Mutants of a nanobody designed against a DUF1877 family protein

The target was a DUF1877 family protein from Pseudomonadota.

Target sequence: MSIRGTFYAVTDSQLARVLEGSLDGDDFLAGHSPEAPAERFSGGEAVWYELTKLLGPEDGCGVEGTEVIPEGGAYSFSADVQRISGRLSALDREELTRRYAELDTDFAFDEIYAAILGLVPFYQRLAATKLAMLFNVR

Starting nanobody, numbered sequentially along the chain: QVKLEESGGGLVQAGGSLRLSCAASGSIDSFFIMGWFRQAPGKEREFVADIFLFFRFPYYADSVKGRFTIYRDNYKNTVYLQMNSLKPEDTAVYYCNAHDRLSYRNYWGQGTQVTVSS

A model of the two together, with the target as the first chain:
Amino acid sequence: MSIRGTFYAVTDSQLARVLEGSLDGDDFLAGHSPEAPAERFSGGEAVWYELTKLLGPEDGCGVEGTEVIPEGGAYSFSADVQRISGRLSALDREELTRRYAELDTDFAFDEIYAAILGLVPFYQRLAATKLAMLFNVR
Amino acid sequence: QVKLEESGGGLVQAGGSLRLSCAASGSIDSFFIMGWFRQAPGKEREFVADIFLFFRFPYYADSVKGRFTIYRDNYKNTVYLQMNSLKPEDTAVYYCNAHDRLSYRNYWGQGTQVTVSS
Repeated sequence: MSIRGTFYAVTDSQLARVLEGSLDGDDFLAGHSPEAPAERFSGGEAVWYELTKLLGPEDGCGVEGTEVIPEGGAYSFSADVQRISGRLSALDREELTRRYAELDTDFAFDEIYAAILGLVPFYQRLAATKLAMLFNVR
Repeated sequence: QVKLEESGGGLVQAGGSLRLSCAASGSIDSFFIMGWFRQAPGKEREFVADIFLFFRFPYYADSVKGRFTIYRDNYKNTVYLQMNSLKPEDTAVYYCNAHDRLSYRNYWGQGTQVTVSS
């Protein structure tokens, strides 16, 4: 079974309850809950490691971390998503290329970049609907 | 700034074990990824393993999977590399690396020699 990274669109309330433990994060993300994330982005699930190295907290992979969800997670409440959506849309390919040069990976830059380009409209939808983001590897 | 101190290298017979330690001090936080690279004489530096201080999720090069284990001590900003079933091809200088996910800067230790005799 390969490790995969997924970005989830959730409400601020859902995120807060996951973090408090009143909503079980594993069940919620696995679809074993009466509630579900509004959306998920899996376009970069195989390159999750590379994404976390290229996209720091202010660039899309979560402004905070948590260990409440097994294997860990990273998240941004809706207010942070607003800011991050703008930053991610403006990320320079040349800057990402410079970050990639520091990364030891078997994936080509273009594969990782394609995933980042897919995250842009995902974040734009979250910003427009005032949703939070939860990122998890499992 | 971040300073990294490695320890635990040495000489060991093939099949043996060593544990490397890397203690970080300075402006380090939970957004860092800490790990190990190695470099044999005349070869390029290669990735060995790292772990997110956030996720506690380890990541390994294929050549060391199943033999090496990376883990951390949250309270000491220290990562460890347990190296088991060592082979002569594991002989290298092992460098601790800390990657700051906010600034995208990398910090490096001075290195510790690991020598595996047959």

All structures and binding outcomes described here are computational predictions rather than assay measurements.

The first mutant, Phe54Thr/Tyr104Val, ranked lower than the starting design. Phe54 in CDR2 had rested against target Glu64 and Gly65, while Tyr104 in CDR3 had hydrogen-bonded to target Asp59, Arg99 and the Gly56 backbone. The mutant could not be placed reliably on the target. Valine has no hydrogen-bonding side chain, which may have mattered, although both rings were removed together.

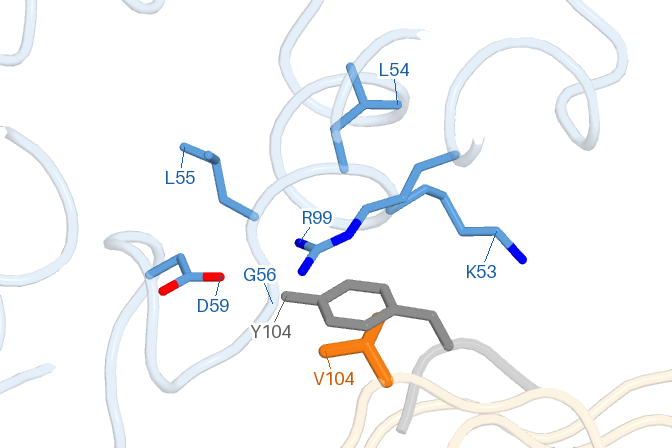
Tyr104Val near target Gly56, Asp59 and Arg99, with the old side chain gray, the new one orange and target residues blue. Throughout, dashed lines are the polar contacts of just the one model drawn; only those that persist from model to model count as bonds in the text.

Asp50Gln/Phe57Lys was strongly disfavored by the calculation, and its binding mode was uncertain. In CDR2, Asp50 had formed a salt bridge with target Lys53 and a hydrogen bond with Tyr49, and Phe57 had nestled among target Ile3, Trp48, Glu71 and Val137. Losing the charge pair or placing a charge in that largely nonpolar patch could each have been costly.

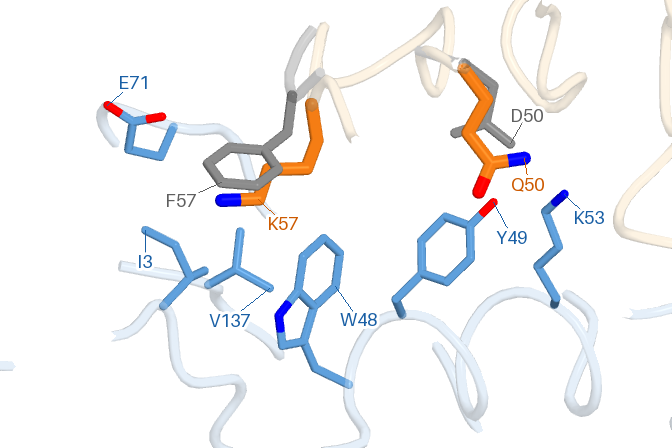
Asp50Gln/Phe57Lys laid onto the earlier pose, with target Ile3, Trp48, Tyr49, Lys53, Glu71 and Val137.

Phe57Leu/Tyr104Glu ranked far worse than the running best, still the starting design. No dependable pose emerged. Leucine kept position 57 nonpolar but shortened its reach, and glutamate replaced the Tyr104 ring with a negative charge near target Asp59. Either poor fit or repulsion might have been responsible.

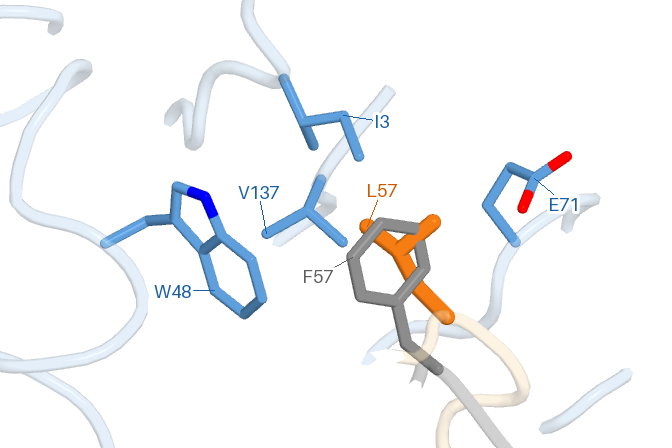
Phe57Leu among target Ile3, Trp48, Glu71 and Val137.

With Phe57Asp/Arg101Asn, computed binding went down sharply. The model did not settle on an orientation. Aspartate presumably suited the patch around target Trp48 poorly, being small, charged and close to Glu71. Asparagine also shortened a CDR3 side chain that had touched target Pro57 and hydrogen-bonded to the backbone of Thr52 and Leu55.

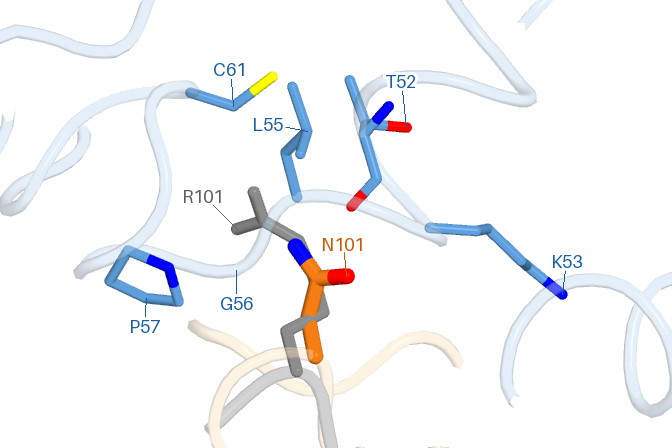
Arg101Asn laid onto the earlier pose, with target Thr52, Leu55 and Pro57.

The predicted effect of Phe52Ile/Arg56Tyr, both in CDR2, was negative. Isoleucine maintained the contact with target Thr52, but tyrosine only grazed target Glu67, against which Arg56 had lain. Binder Tyr104 also lost its packing against target Gly56. Removing a positive charge beside a glutamate was a plausible cause, though it was not tested alone.

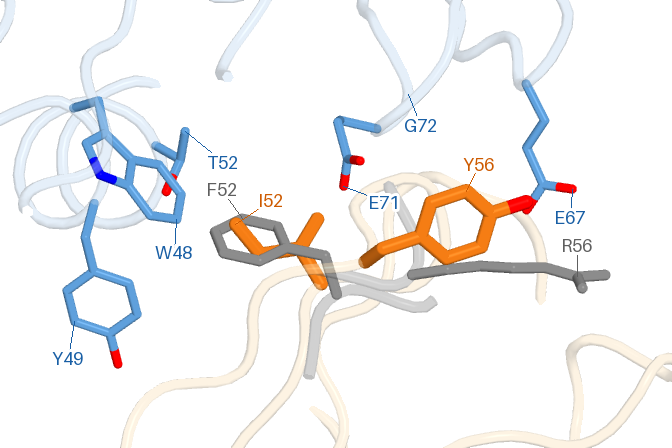
Phe52Ile/Arg56Tyr with target Trp48, Thr52 and Glu67.

Phe52Met/Arg101Gly ranked about level with the running best and was not kept. Methionine preserved the contact with target Thr52. Glycine gave up the arginine's hydrogen bonds to the target backbone and merely brushed Gly56 and Pro57. Those bonds therefore seemed dispensable, unless the methionine compensated for their loss.

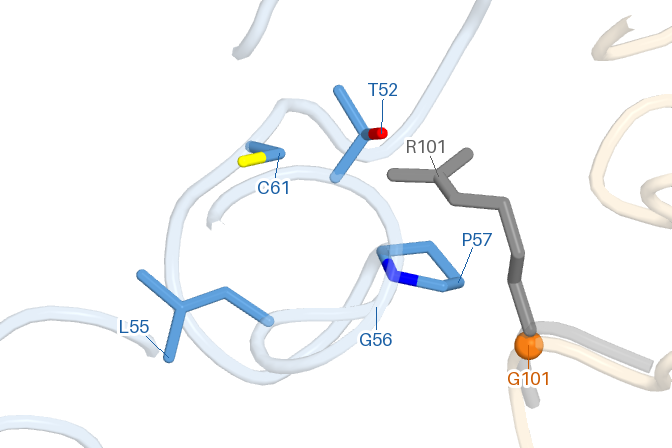
Arg101Gly beside target Thr52, Leu55, Gly56 and Pro57.

The calculation heavily disfavored Phe57Tyr/Arg101Lys. Both mutations were conservative, yet no trustworthy complex was obtained. Because the previous mutant had tolerated complete removal of the Arg101 side chain, suspicion fell on Tyr57, whose hydroxyl may have been hard to accommodate near target Ile3 and Val137. The pairing left this unproven.

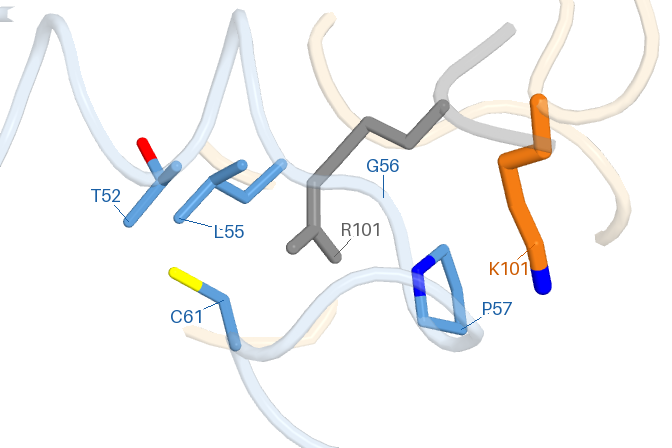
Arg101Lys laid onto the earlier pose, with target Thr52, Leu55 and Pro57.

Leu53Arg/Phe57Met left computed binding essentially unchanged, so the starting design was retained. Binder position 53 in CDR2 stayed only marginally in touch with target Glu67. Methionine reproduced the phenylalanine's contacts with target Ile3, Trp48, Glu71 and Val137, suggesting that a long, flexible, nonpolar side chain could replace the ring. Elsewhere, binder Asn74 gained a hydrogen bond to target Glu67, and packing against target Gly56 passed from Tyr104 to Arg101.

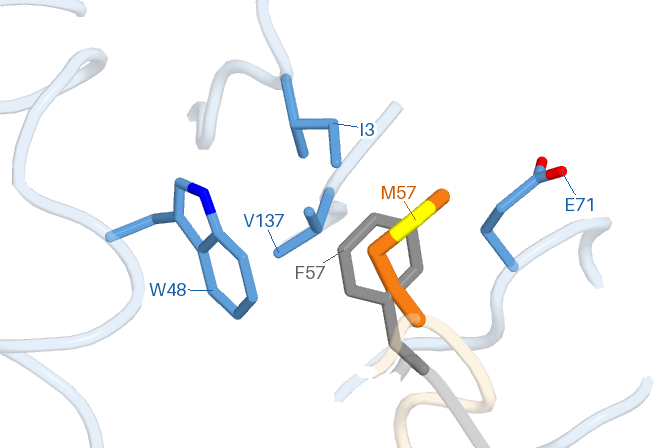
Phe57Met among target Ile3, Trp48, Glu71 and Val137.

His99Asp/Asn106His, both in CDR3, ranked higher and became the running best. His99 had simply leaned on target Lys53, whereas aspartate formed a salt bridge with it. His106 hydrogen-bonded to target Glu102, which the asparagine had scarcely reached. Binder Arg101 shifted from target Thr52 and Pro57 to Lys53, and Phe54 gained contact with target Ala74. Each mutation supplied a polar partner for a charged target residue, so either could have contributed.

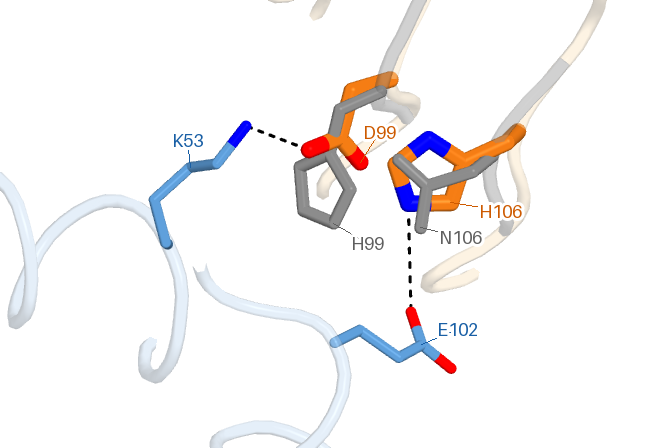
His99Asp/Asn106His with target Lys53 and Glu102.

On this new background, Asp50Thr/Phe54Arg ranked much lower. Its placement on the target was unresolved. Threonine could not reproduce the salt bridge from Asp50 to target Lys53, and arginine brought a bulky charged group to where Phe54 had lain against target Gly65, Gly73 and Ala74. As with the earlier replacement of Asp50, the accompanying mutation prevented a clean attribution.

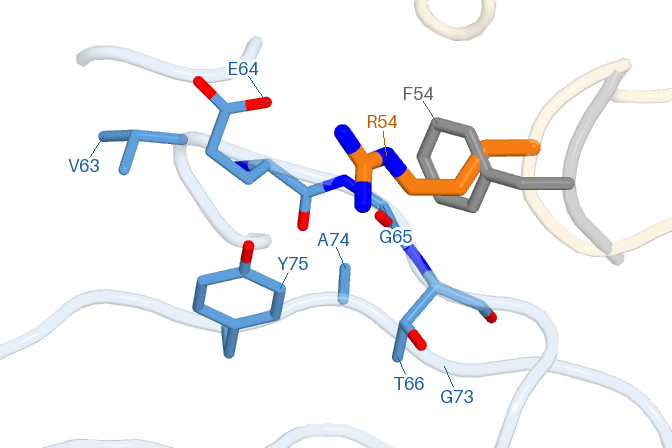
Phe54Arg laid onto the earlier pose, with target Gly65, Gly73 and Ala74.

Computed binding went up markedly for Ile33Val/Asp99Gln, which took over as the running best. The smaller valine in CDR1 largely withdrew from target Lys53, and Gln99 replaced the salt bridge to that lysine with a hydrogen bond. Binder Phe32 gained contacts with target Gly56 and Pro57, and Phe52 with target Tyr49, while Phe31 let go of target Pro57 and Arg56 of target Glu71. The two direct changes did not obviously explain so large a gain, which may have come from the neighboring rings settling more closely against the target.

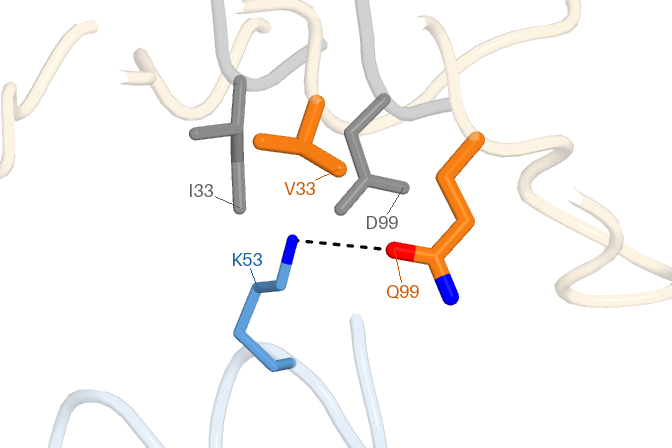
Ile33Val/Asp99Gln beside target Lys53.

Phe32Tyr/Phe54Gly made no appreciable difference to the ranking and was not carried forward. Tyr32 in CDR1 kept the ring's contacts with target Lys53, Gly56 and Pro57 and added a hydrogen bond to the Lys53 backbone. Phe54 had by then been touching target Thr52, Pro57, Cys61 and Ala74, with a main-chain hydrogen bond to Gly65, whereas glycine only skimmed Gly65 and Thr66. A gain at one position may have offset a loss at the other.

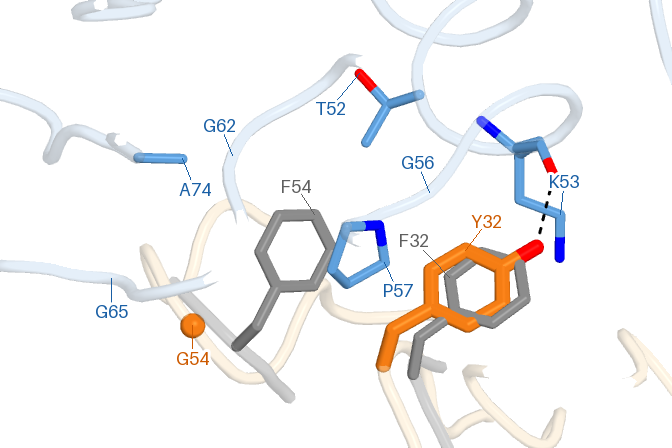
Phe32Tyr/Phe54Gly with target Thr52, Lys53, Gly56, Pro57, Gly65 and Ala74.

Tyr59Gln/Arg101Met was disfavored relative to the running best. Tyr59 in CDR2 had covered target Trp48 and Tyr49, but glutamine reached only Tyr49. Methionine stayed against target Pro57 while forfeiting the salt bridge that Arg101 made with target Glu58 in this background. New contacts from binder Phe32 to target Thr52, and from Phe54 to target Val63 and Glu64, apparently did not compensate.

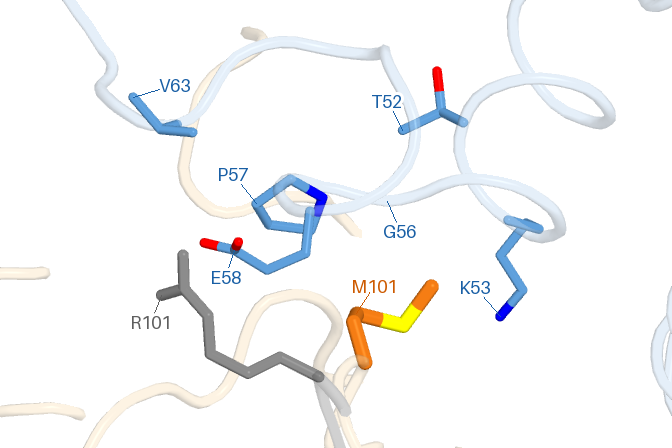
Arg101Met near target Pro57 and Glu58.

For Pro58Lys/Ser103Thr, the predicted effect was negative. Neither binder position, in CDR2 and CDR3 respectively, contacted the target consistently before or after mutation, so direct contacts offered no explanation. Binder Phe55 did lose touch with target Val137, hinting that the proline had helped to hold CDR2 in shape.

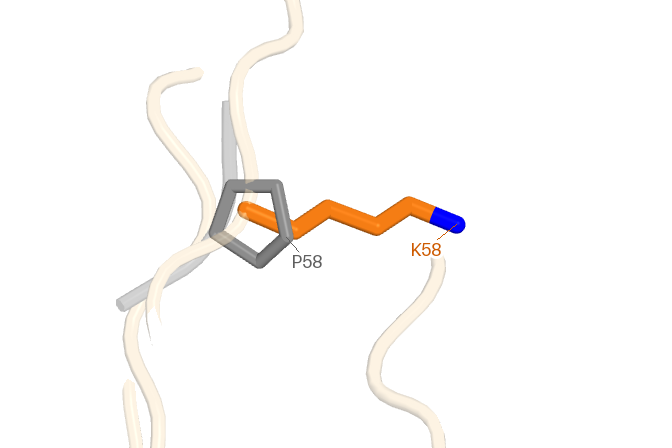
Pro58Lys, with no target residue close enough to be drawn.

Phe54Gly/His106Asp ranked worse than the running best. Glycine again surrendered the contacts of Phe54 and lay loosely by target Gly65 and Thr66. His106 had retained only a slight contact with target Glu102, and aspartate had no lasting one, perhaps because the two acids repelled each other. The result was consistent with a cost of Phe54Gly that Tyr32 had earlier masked, but Asp106 could also have been responsible.

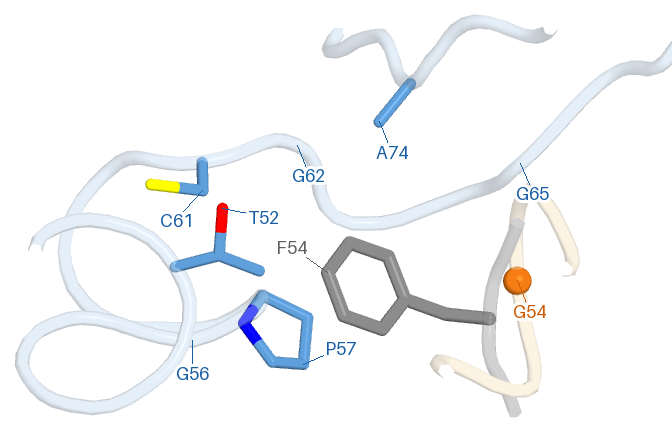
Phe54Gly near target Thr52, Pro57, Cys61, Gly65 and Ala74.

The best design overall carried Ile33Val/His99Gln/Asn106His. It ranked far higher than the starting nanobody, and its interface was predicted with confidence.

Final sequence: QVKLEESGGGLVQAGGSLRLSCAASGSIDSFFVMGWFRQAPGKEREFVADIFLFFRFPYYADSVKGRFTIYRDNYKNTVYLQMNSLKPEDTAVYYCNAQDRLSYRHYWGQGTQVTVSS

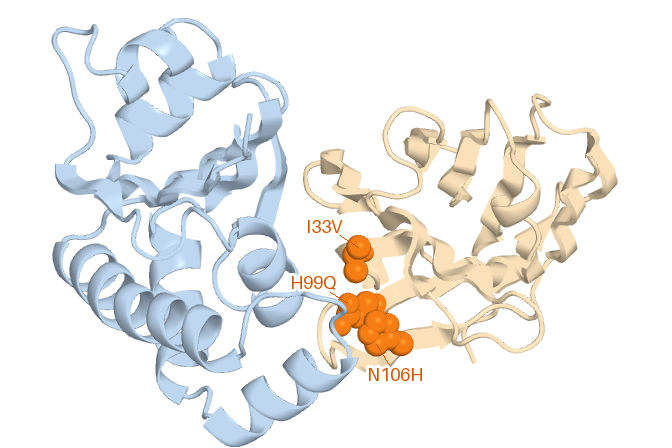
The final complex, with the target pale blue, the binder pale orange and side chains that differ from the start as orange spheres.

The predictions favored a binder that presented a broad aromatic CDR2 surface to this target. Phe52 and Tyr59 covered target Trp48 and Tyr49, while Phe54 and Phe55 lay against target Thr52 and Ala74. Position 57, facing target Ile3, Trp48 and Val137, appeared to need a sizeable nonpolar side chain, with phenylalanine or methionine accepted. In CDR1, a ring at position 32 covered target Gly56 and Pro57.

Polar partners completed the favored interface. Target Lys53 was held by Asp50 and a neutral Gln99, with the small Val33 alongside. Arg56 and Arg101 paired with target Glu67 and Glu58, although Arg101 had seemed replaceable in the starting design, and Tyr104 hydrogen-bonded to target Asp59 and Arg99. The calculations argued against charged or polar groups at position 57, against replacing Asp50 or Tyr104 and, less strongly, against removing Arg56, Pro58 or Tyr59 or placing an acid at position 106. Because every mutant carried two mutations, these preferences remained inferences about the individual positions.